# Fitting a nanobody to a glutaredoxin domain-containing protein

A histidine on the target's last helix meets a tryptophan, a tyrosine and an isoleucine of the starting nanobody. The target is a glutaredoxin domain-containing protein from Gammaproteobacteria, and the site spreads from this helix onto neighboring strands and another helix. None of these binders has been made or assayed, so structures and binding effects alike are predictions.

Target: MSIIRFILGRIILILNQLTLPKPVARTAEQQIQINQLTQQLSLYEMLACPYCVKVRREFFRLGLNITTVDVKKNPAEMDRLVQHGGKFQVPCLKIVAQDDTIWLYESEQIIQHVHALLET

Starting nanobody: QVQLQESGGGLVQPGGSLRLSCAASGSIANVIVMGWYRQAPGKQREPVAISSRRGTTSYAEPVKGRFTISRDNAQNKVYLQMNSLKPEDTAVYYCWLLDYDTPEYSWGQGTQVTVSS

Numbering runs sequentially along each chain, not by an antibody scheme. Each trial swaps residues in the working design, the best nanobody so far.

## 1. Ile32Phe, Ile50Asn, Arg54Lys and Tyr59Phe

In CDR1, Ile32 rests against target Leu37 and Leu117. In CDR2, Ile50 meets target His113 and Ala116, Arg54 grazes target Glu119, and Tyr59 makes a backbone hydrogen bond with target Gln109. Given these swaps, the model would expect diminished binding. No reliable bound structure emerges, and no single swap can be blamed.

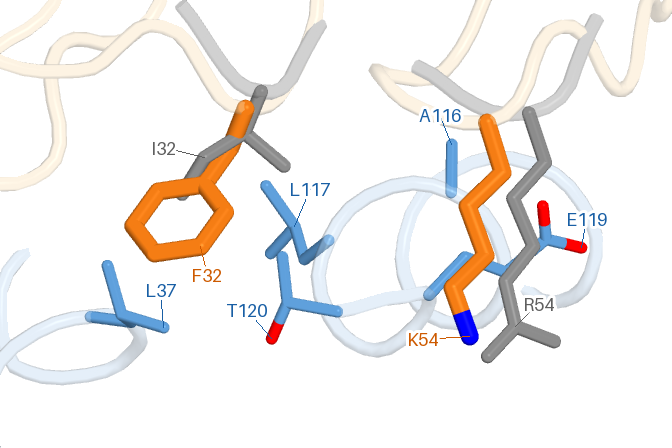
Ile32Phe and Arg54Lys near target Leu37, Leu117 and Glu119, with old side chains gray, new ones orange and target residues blue. In every panel, a dashed line is a polar contact in that particular model; the description keeps to bonds found in a majority of the models.

## 2. Ile50Val

This swap trims a carbon from the side chain lying against target His113 and Ala116. With valine, the modelled binder appears to hold less tightly. Val50 loses His113 and only brushes Ala116, suggesting that isoleucine's reach matters.

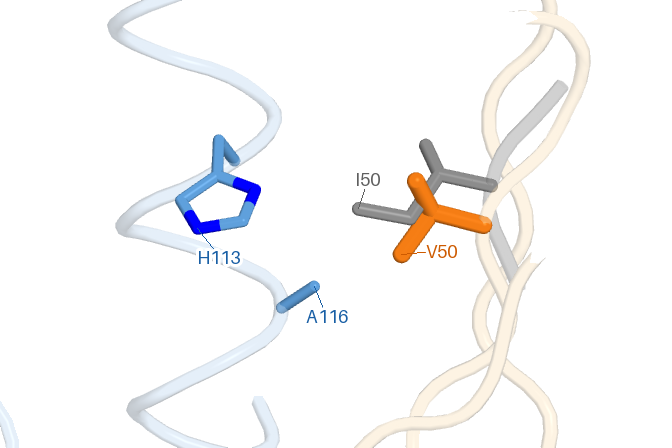
Ile50Val beside target His113 and Ala116.

## 3. Ile50Lys

The same isoleucine, facing target His113 and Ala116, becomes a long, charged lysine. This variant is predicted to be a far weaker binder than the working design. Its placement is uncertain, but burying a charge against the helix is plausibly costly.

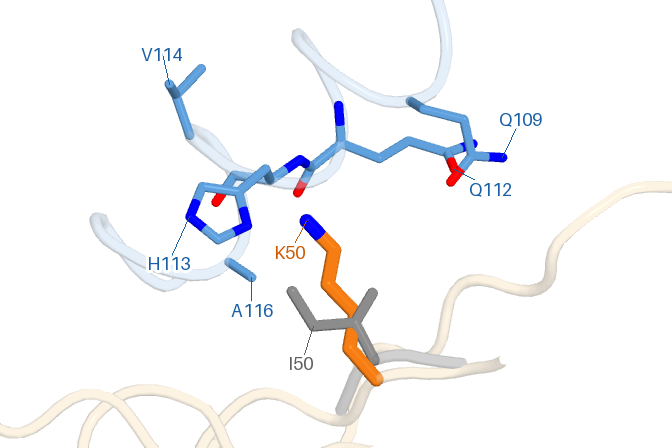
Ile50Lys, overlaid on the earlier pose, near target Gln112, His113 and Ala116.

## 4. Ile32Val

Valine shortens the CDR1 residue that touches target Leu37 and Leu117. Given this swap, the model would expect improved binding, and the variant becomes the working design. Val32 only skims target Leu117 and Thr120, and binder Ser58 loses its hydrogen bond to target Gln112. These contacts do not explain the gain.

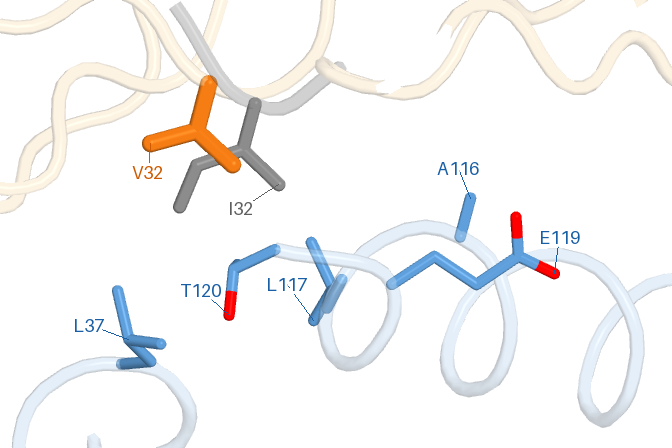
Ile32Val beside target Leu37, Leu117 and Thr120.

## 5. Tyr105Gln

Tyr105 in CDR3 nestles among target Gln40, Leu41, Ile95 and Ala97 and hydrogen-bonds to target His113. With glutamine, the binder appears to hold far less tightly in the prediction. The model settles on no clear arrangement. A flexible amide probably cannot replace a ring in this largely nonpolar pocket.

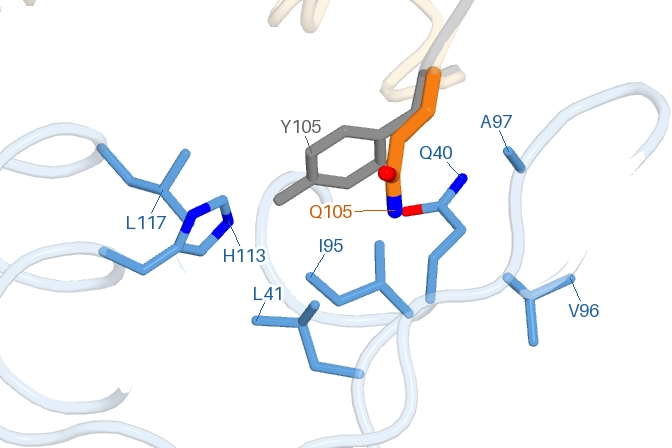
Tyr105Gln, overlaid on the earlier pose, among target Leu41, Ile95 and His113.

## 6. Arg53Gln, Ser58Asp, Tyr59Arg and Leu98Ile

In CDR2, Arg53 grazes target Glu119, while Ser58 and, faintly, Tyr59 touch target Gln112. Leu98 in CDR3 meets target Leu117. The variant is computed to be much the weaker binder. Without a dependable structure, the altered charges and the new branching remain equally suspect.

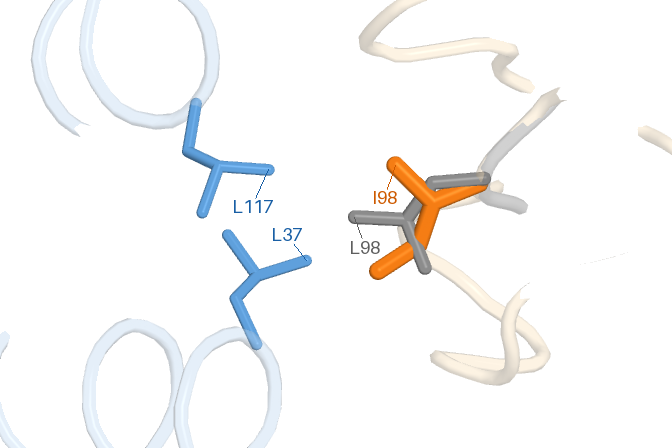
Leu98Ile beside target Leu37 and Leu117.

## 7. Leu98Phe

An aromatic ring replaces the leucine against target Leu117. Given this swap, the model would expect essentially unaltered binding, so leucine stays. Phe98 also reaches target Leu37, but binder Pro103 loses that contact, so the changes may cancel.

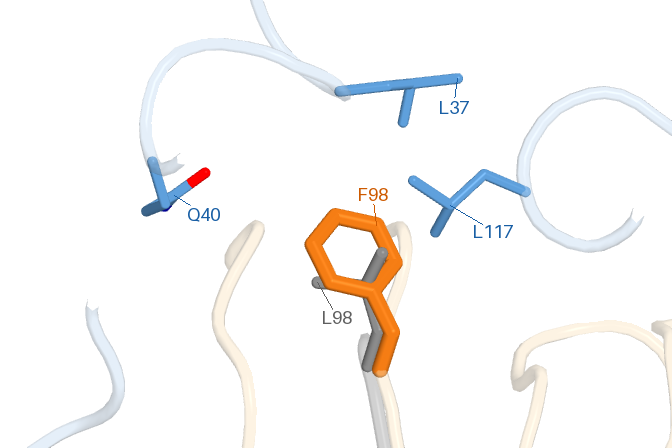
Leu98Phe near target Leu37, Gln40 and Leu117.

## 8. Ser58Tyr

The small Ser58 in CDR2 touches target Gln112. With tyrosine, the modelled binder appears to hold more tightly, and the swap is kept. The ring extends along target Gln112, His115 and Ala116, probably covering helix surface that serine leaves exposed.

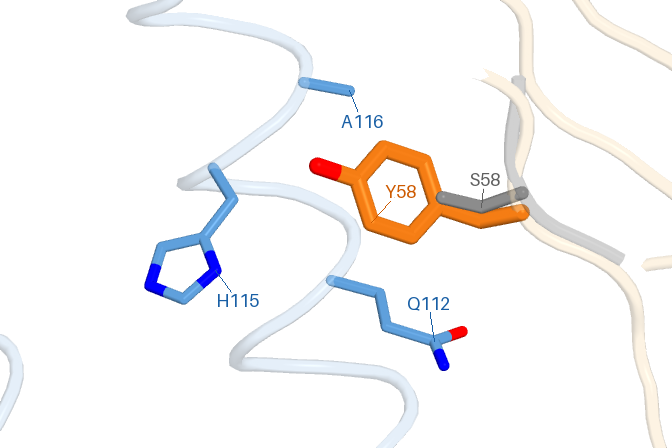
Ser58Tyr beside target Gln112, His115 and Ala116.

## 9. Arg53Tyr, Tyr58Leu and Tyr105Met

Binder Arg53 now touches target Thr120, while Tyr58 lies along the helix and Tyr105 occupies the pocket by target His113. This variant is predicted to be far weaker than the working design. It cannot be placed with confidence. Losing both rings is a plausible cause, though no swap is isolated.

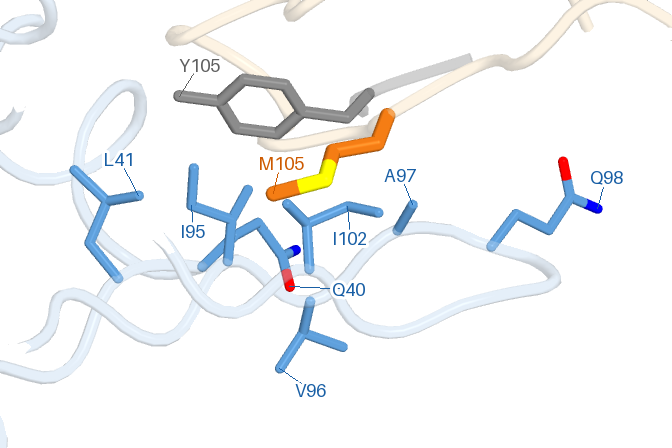
Tyr105Met, overlaid on the earlier pose, among target Leu41, Ile95 and Ala97.

## 10. Leu98Phe

The leucine against target Leu117 again becomes phenylalanine, now with binder Tyr58 present. The model would expect much the same binding, and the working design stands. Phe98 again gains target Leu37 as binder Pro103 gives it up, which suggests another even trade.

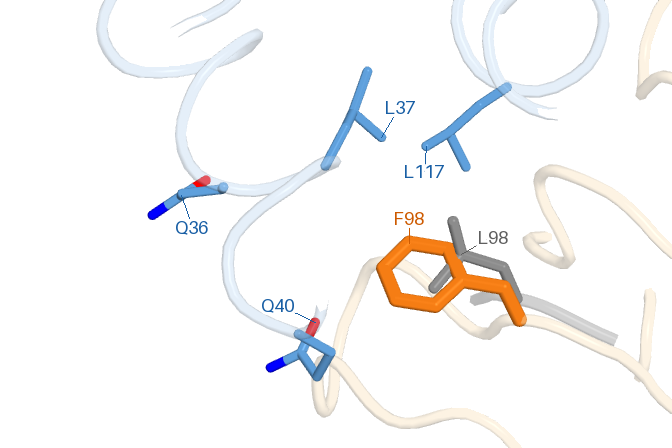
Leu98Phe near target Gln36, Leu37 and Leu117.

## 11. Val31Lys

Val31 in CDR1 has no lasting contact with the target. With lysine, the modelled binder appears to hold about as tightly, and the swap is set aside. Lys31 finds no steady partner either, so its charge probably stays in water.

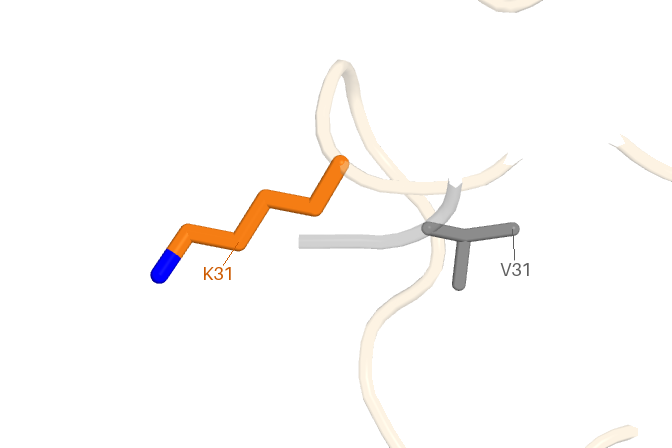
Val31Lys, with no target residue near enough to draw.

## 12. Leu98Phe, Tyr100Gly and Glu104Arg

In CDR3, Leu98 touches target Leu117, Tyr100 meets target Leu37 and hydrogen-bonds to target Gln33, and Glu104 brushes target Gln98. The variant is the stronger predicted binder, and all three swaps carry forward.

Phe98 spans target Leu37 and Leu117, while Gly100 retains little contact. Arg104 lies against target Gln98, which gains a hydrogen bond with binder Ser106. Since Leu98Phe alone is neutral, the gain probably needs at least one of its companions.

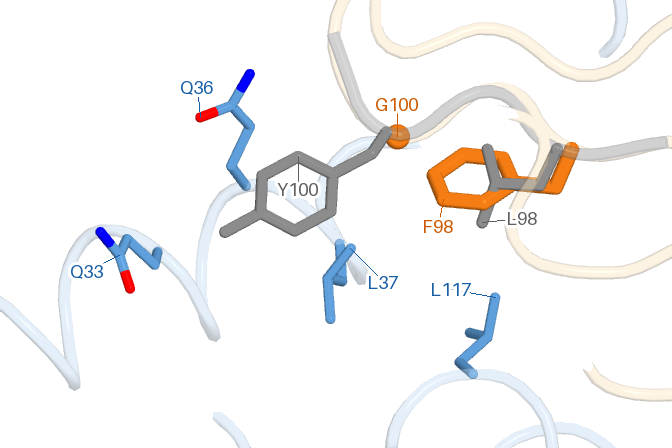
Leu98Phe and Tyr100Gly near target Gln33, Leu37 and Leu117.

## 13. Phe98Val

Valine replaces the ring bridging target Leu37 and Leu117. Given this swap, the model would expect diminished binding. Val98 keeps only Leu117, and binder Tyr105 and Ser106 lose their hydrogen bonds with target Gln98. Leucine also misses Leu37 yet matches phenylalanine in earlier trials, so valine's short, branched shape may additionally unsettle CDR3.

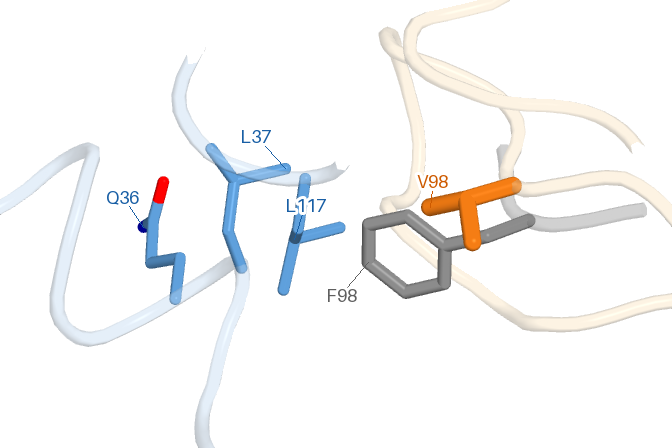
Phe98Val near target Gln36, Leu37 and Leu117.

## 14. Ser52Asn, Arg54Glu, Tyr58Phe and Tyr105Trp

Binder Ser52 hydrogen-bonds to target Glu119, which Arg54 also touches, while the two tyrosines occupy the helix surface and the pocket. With these swaps, the modelled binder appears to hold less tightly.

The nanobody shifts, with Asn52 bonding to the backbone of target Leu118 and Phe58 moving toward target Leu104 and Gln109. Glu54 brings a like charge near target Glu119, and Trp105 loses target Ile95 and His113. Repulsion and a poorer pocket fit may both contribute.

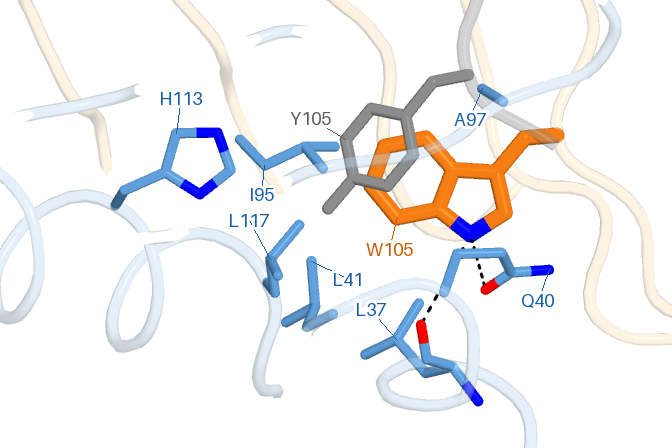
Tyr105Trp among target Gln40, Ala97, His113 and Leu117.

## 15. Ala29Ser, Val31Lys, Val32Asn and Ser52Thr

In CDR1, Ala29 and Val31 lack steady partners, and Val32 touches target Leu117. Ser52 in CDR2 meets target Ala116 and Glu119. This variant is predicted to be the stronger binder and becomes the working design.

Thr52 keeps the hydrogen bond to Glu119 and adds packing against it. Lys31 reaches target Thr120, Asn32 grazes it, and Ser29 stays free. A closer fit around the helix end may explain the gain, but the credit belongs to the group.

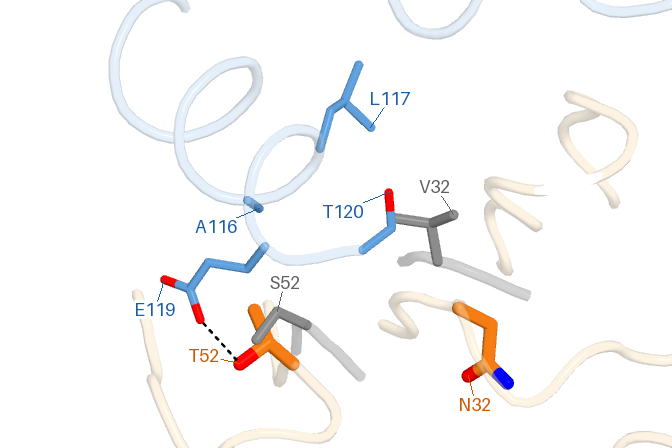
Ser52Thr and Val32Asn near target Ala116, Glu119 and Thr120.

## 16. Lys31Leu, Thr52Ser, Tyr58Thr and Arg104Glu

Binder Lys31 touches target Thr120, Thr52 and Tyr58 hydrogen-bond to target Glu119, and Arg104 bonds to target Gln98. Given these swaps, the model would expect diminished binding. Leu31 and Ser52 keep Thr120 and Glu119 respectively, but Thr58 reaches only target Gln112, and Glu104 loses the bond to Gln98. Either loss could matter.

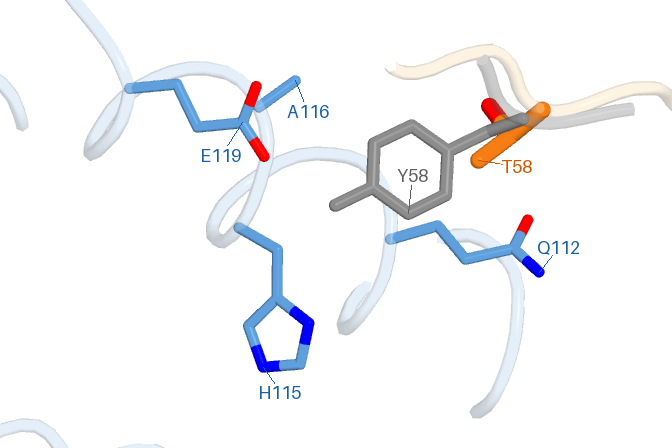
Tyr58Thr beside target Gln112, Ala116 and Glu119.

## 17. Thr52Ser, Phe98Leu and Arg104Glu

Three binder residues revert: Thr52 beside target Ala116 and Glu119, Phe98 against target Leu37, Leu117 and Thr120, and Arg104 at target Gln98. With these swaps, the modelled binder appears to hold far less tightly.

Ser52 lacks the bond to Glu119 and Leu98 keeps only Leu117, although Glu104 still bonds to Gln98. Phenylalanine may matter more once binder Tyr100 is gone, but this trial cannot separate the causes.

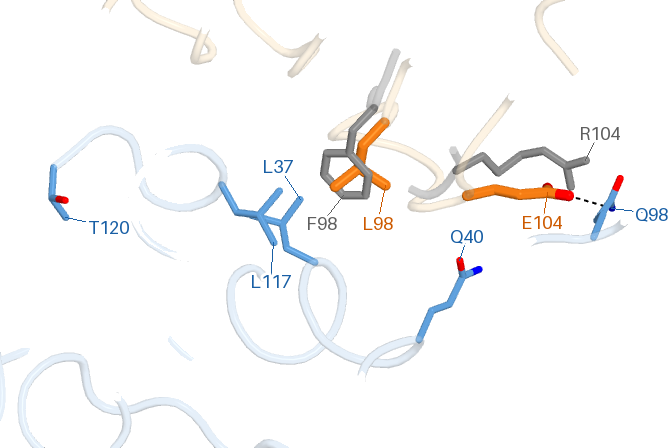
Phe98Leu and Arg104Glu near target Leu37, Gln98 and Leu117.

## What the target wants

The best design comes from trial 15 and is predicted to bind far better than the start. It carries Ala29Ser, Val31Lys, Ile32Asn, Ser52Thr, Ser58Tyr, Leu98Phe, Tyr100Gly and Glu104Arg.

Final nanobody: QVQLQESGGGLVQPGGSLRLSCAASGSISNKNVMGWYRQAPGKQREPVAISTRRGTTYYAEPVKGRFTISRDNAQNKVYLQMNSLKPEDTAVYYCWLFDGDTPRYSWGQGTQVTVSS

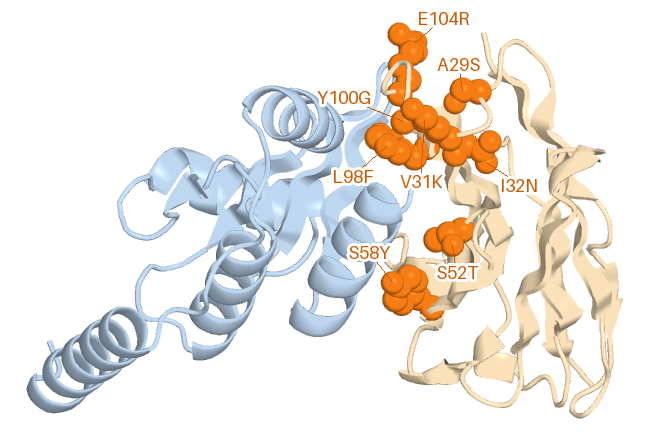
The final complex, with the target pale blue, the binder pale orange and side chains that differ from the start as orange spheres.

The predictions favor broad aromatic and nonpolar contact along the target's last helix. The clearest cases are binder Tyr105 in the pocket by target His113, Tyr58 over target Gln112 and Ala116, and Ile50 against the same helix. Binder position 98 suits a large hydrophobic side chain facing target Leu117, with phenylalanine preferred to valine.

At the edges, the favored design offers hydrogen bonds from Thr52 to target Glu119 and from Arg104 to target Gln98, though neither swap is tested alone. It also retains contacts that no trial probes: Trp96 on target His113, framework Tyr37 and Trp107 on target Ile102, and a salt bridge from Arg45 to target Asp100.

The predictions disfavor shortening or charging binder position 50 and giving up tyrosine at 105. On the weaker evidence of grouped swaps, they also argue against removing the ring at 58 or placing an acid beside target Glu119.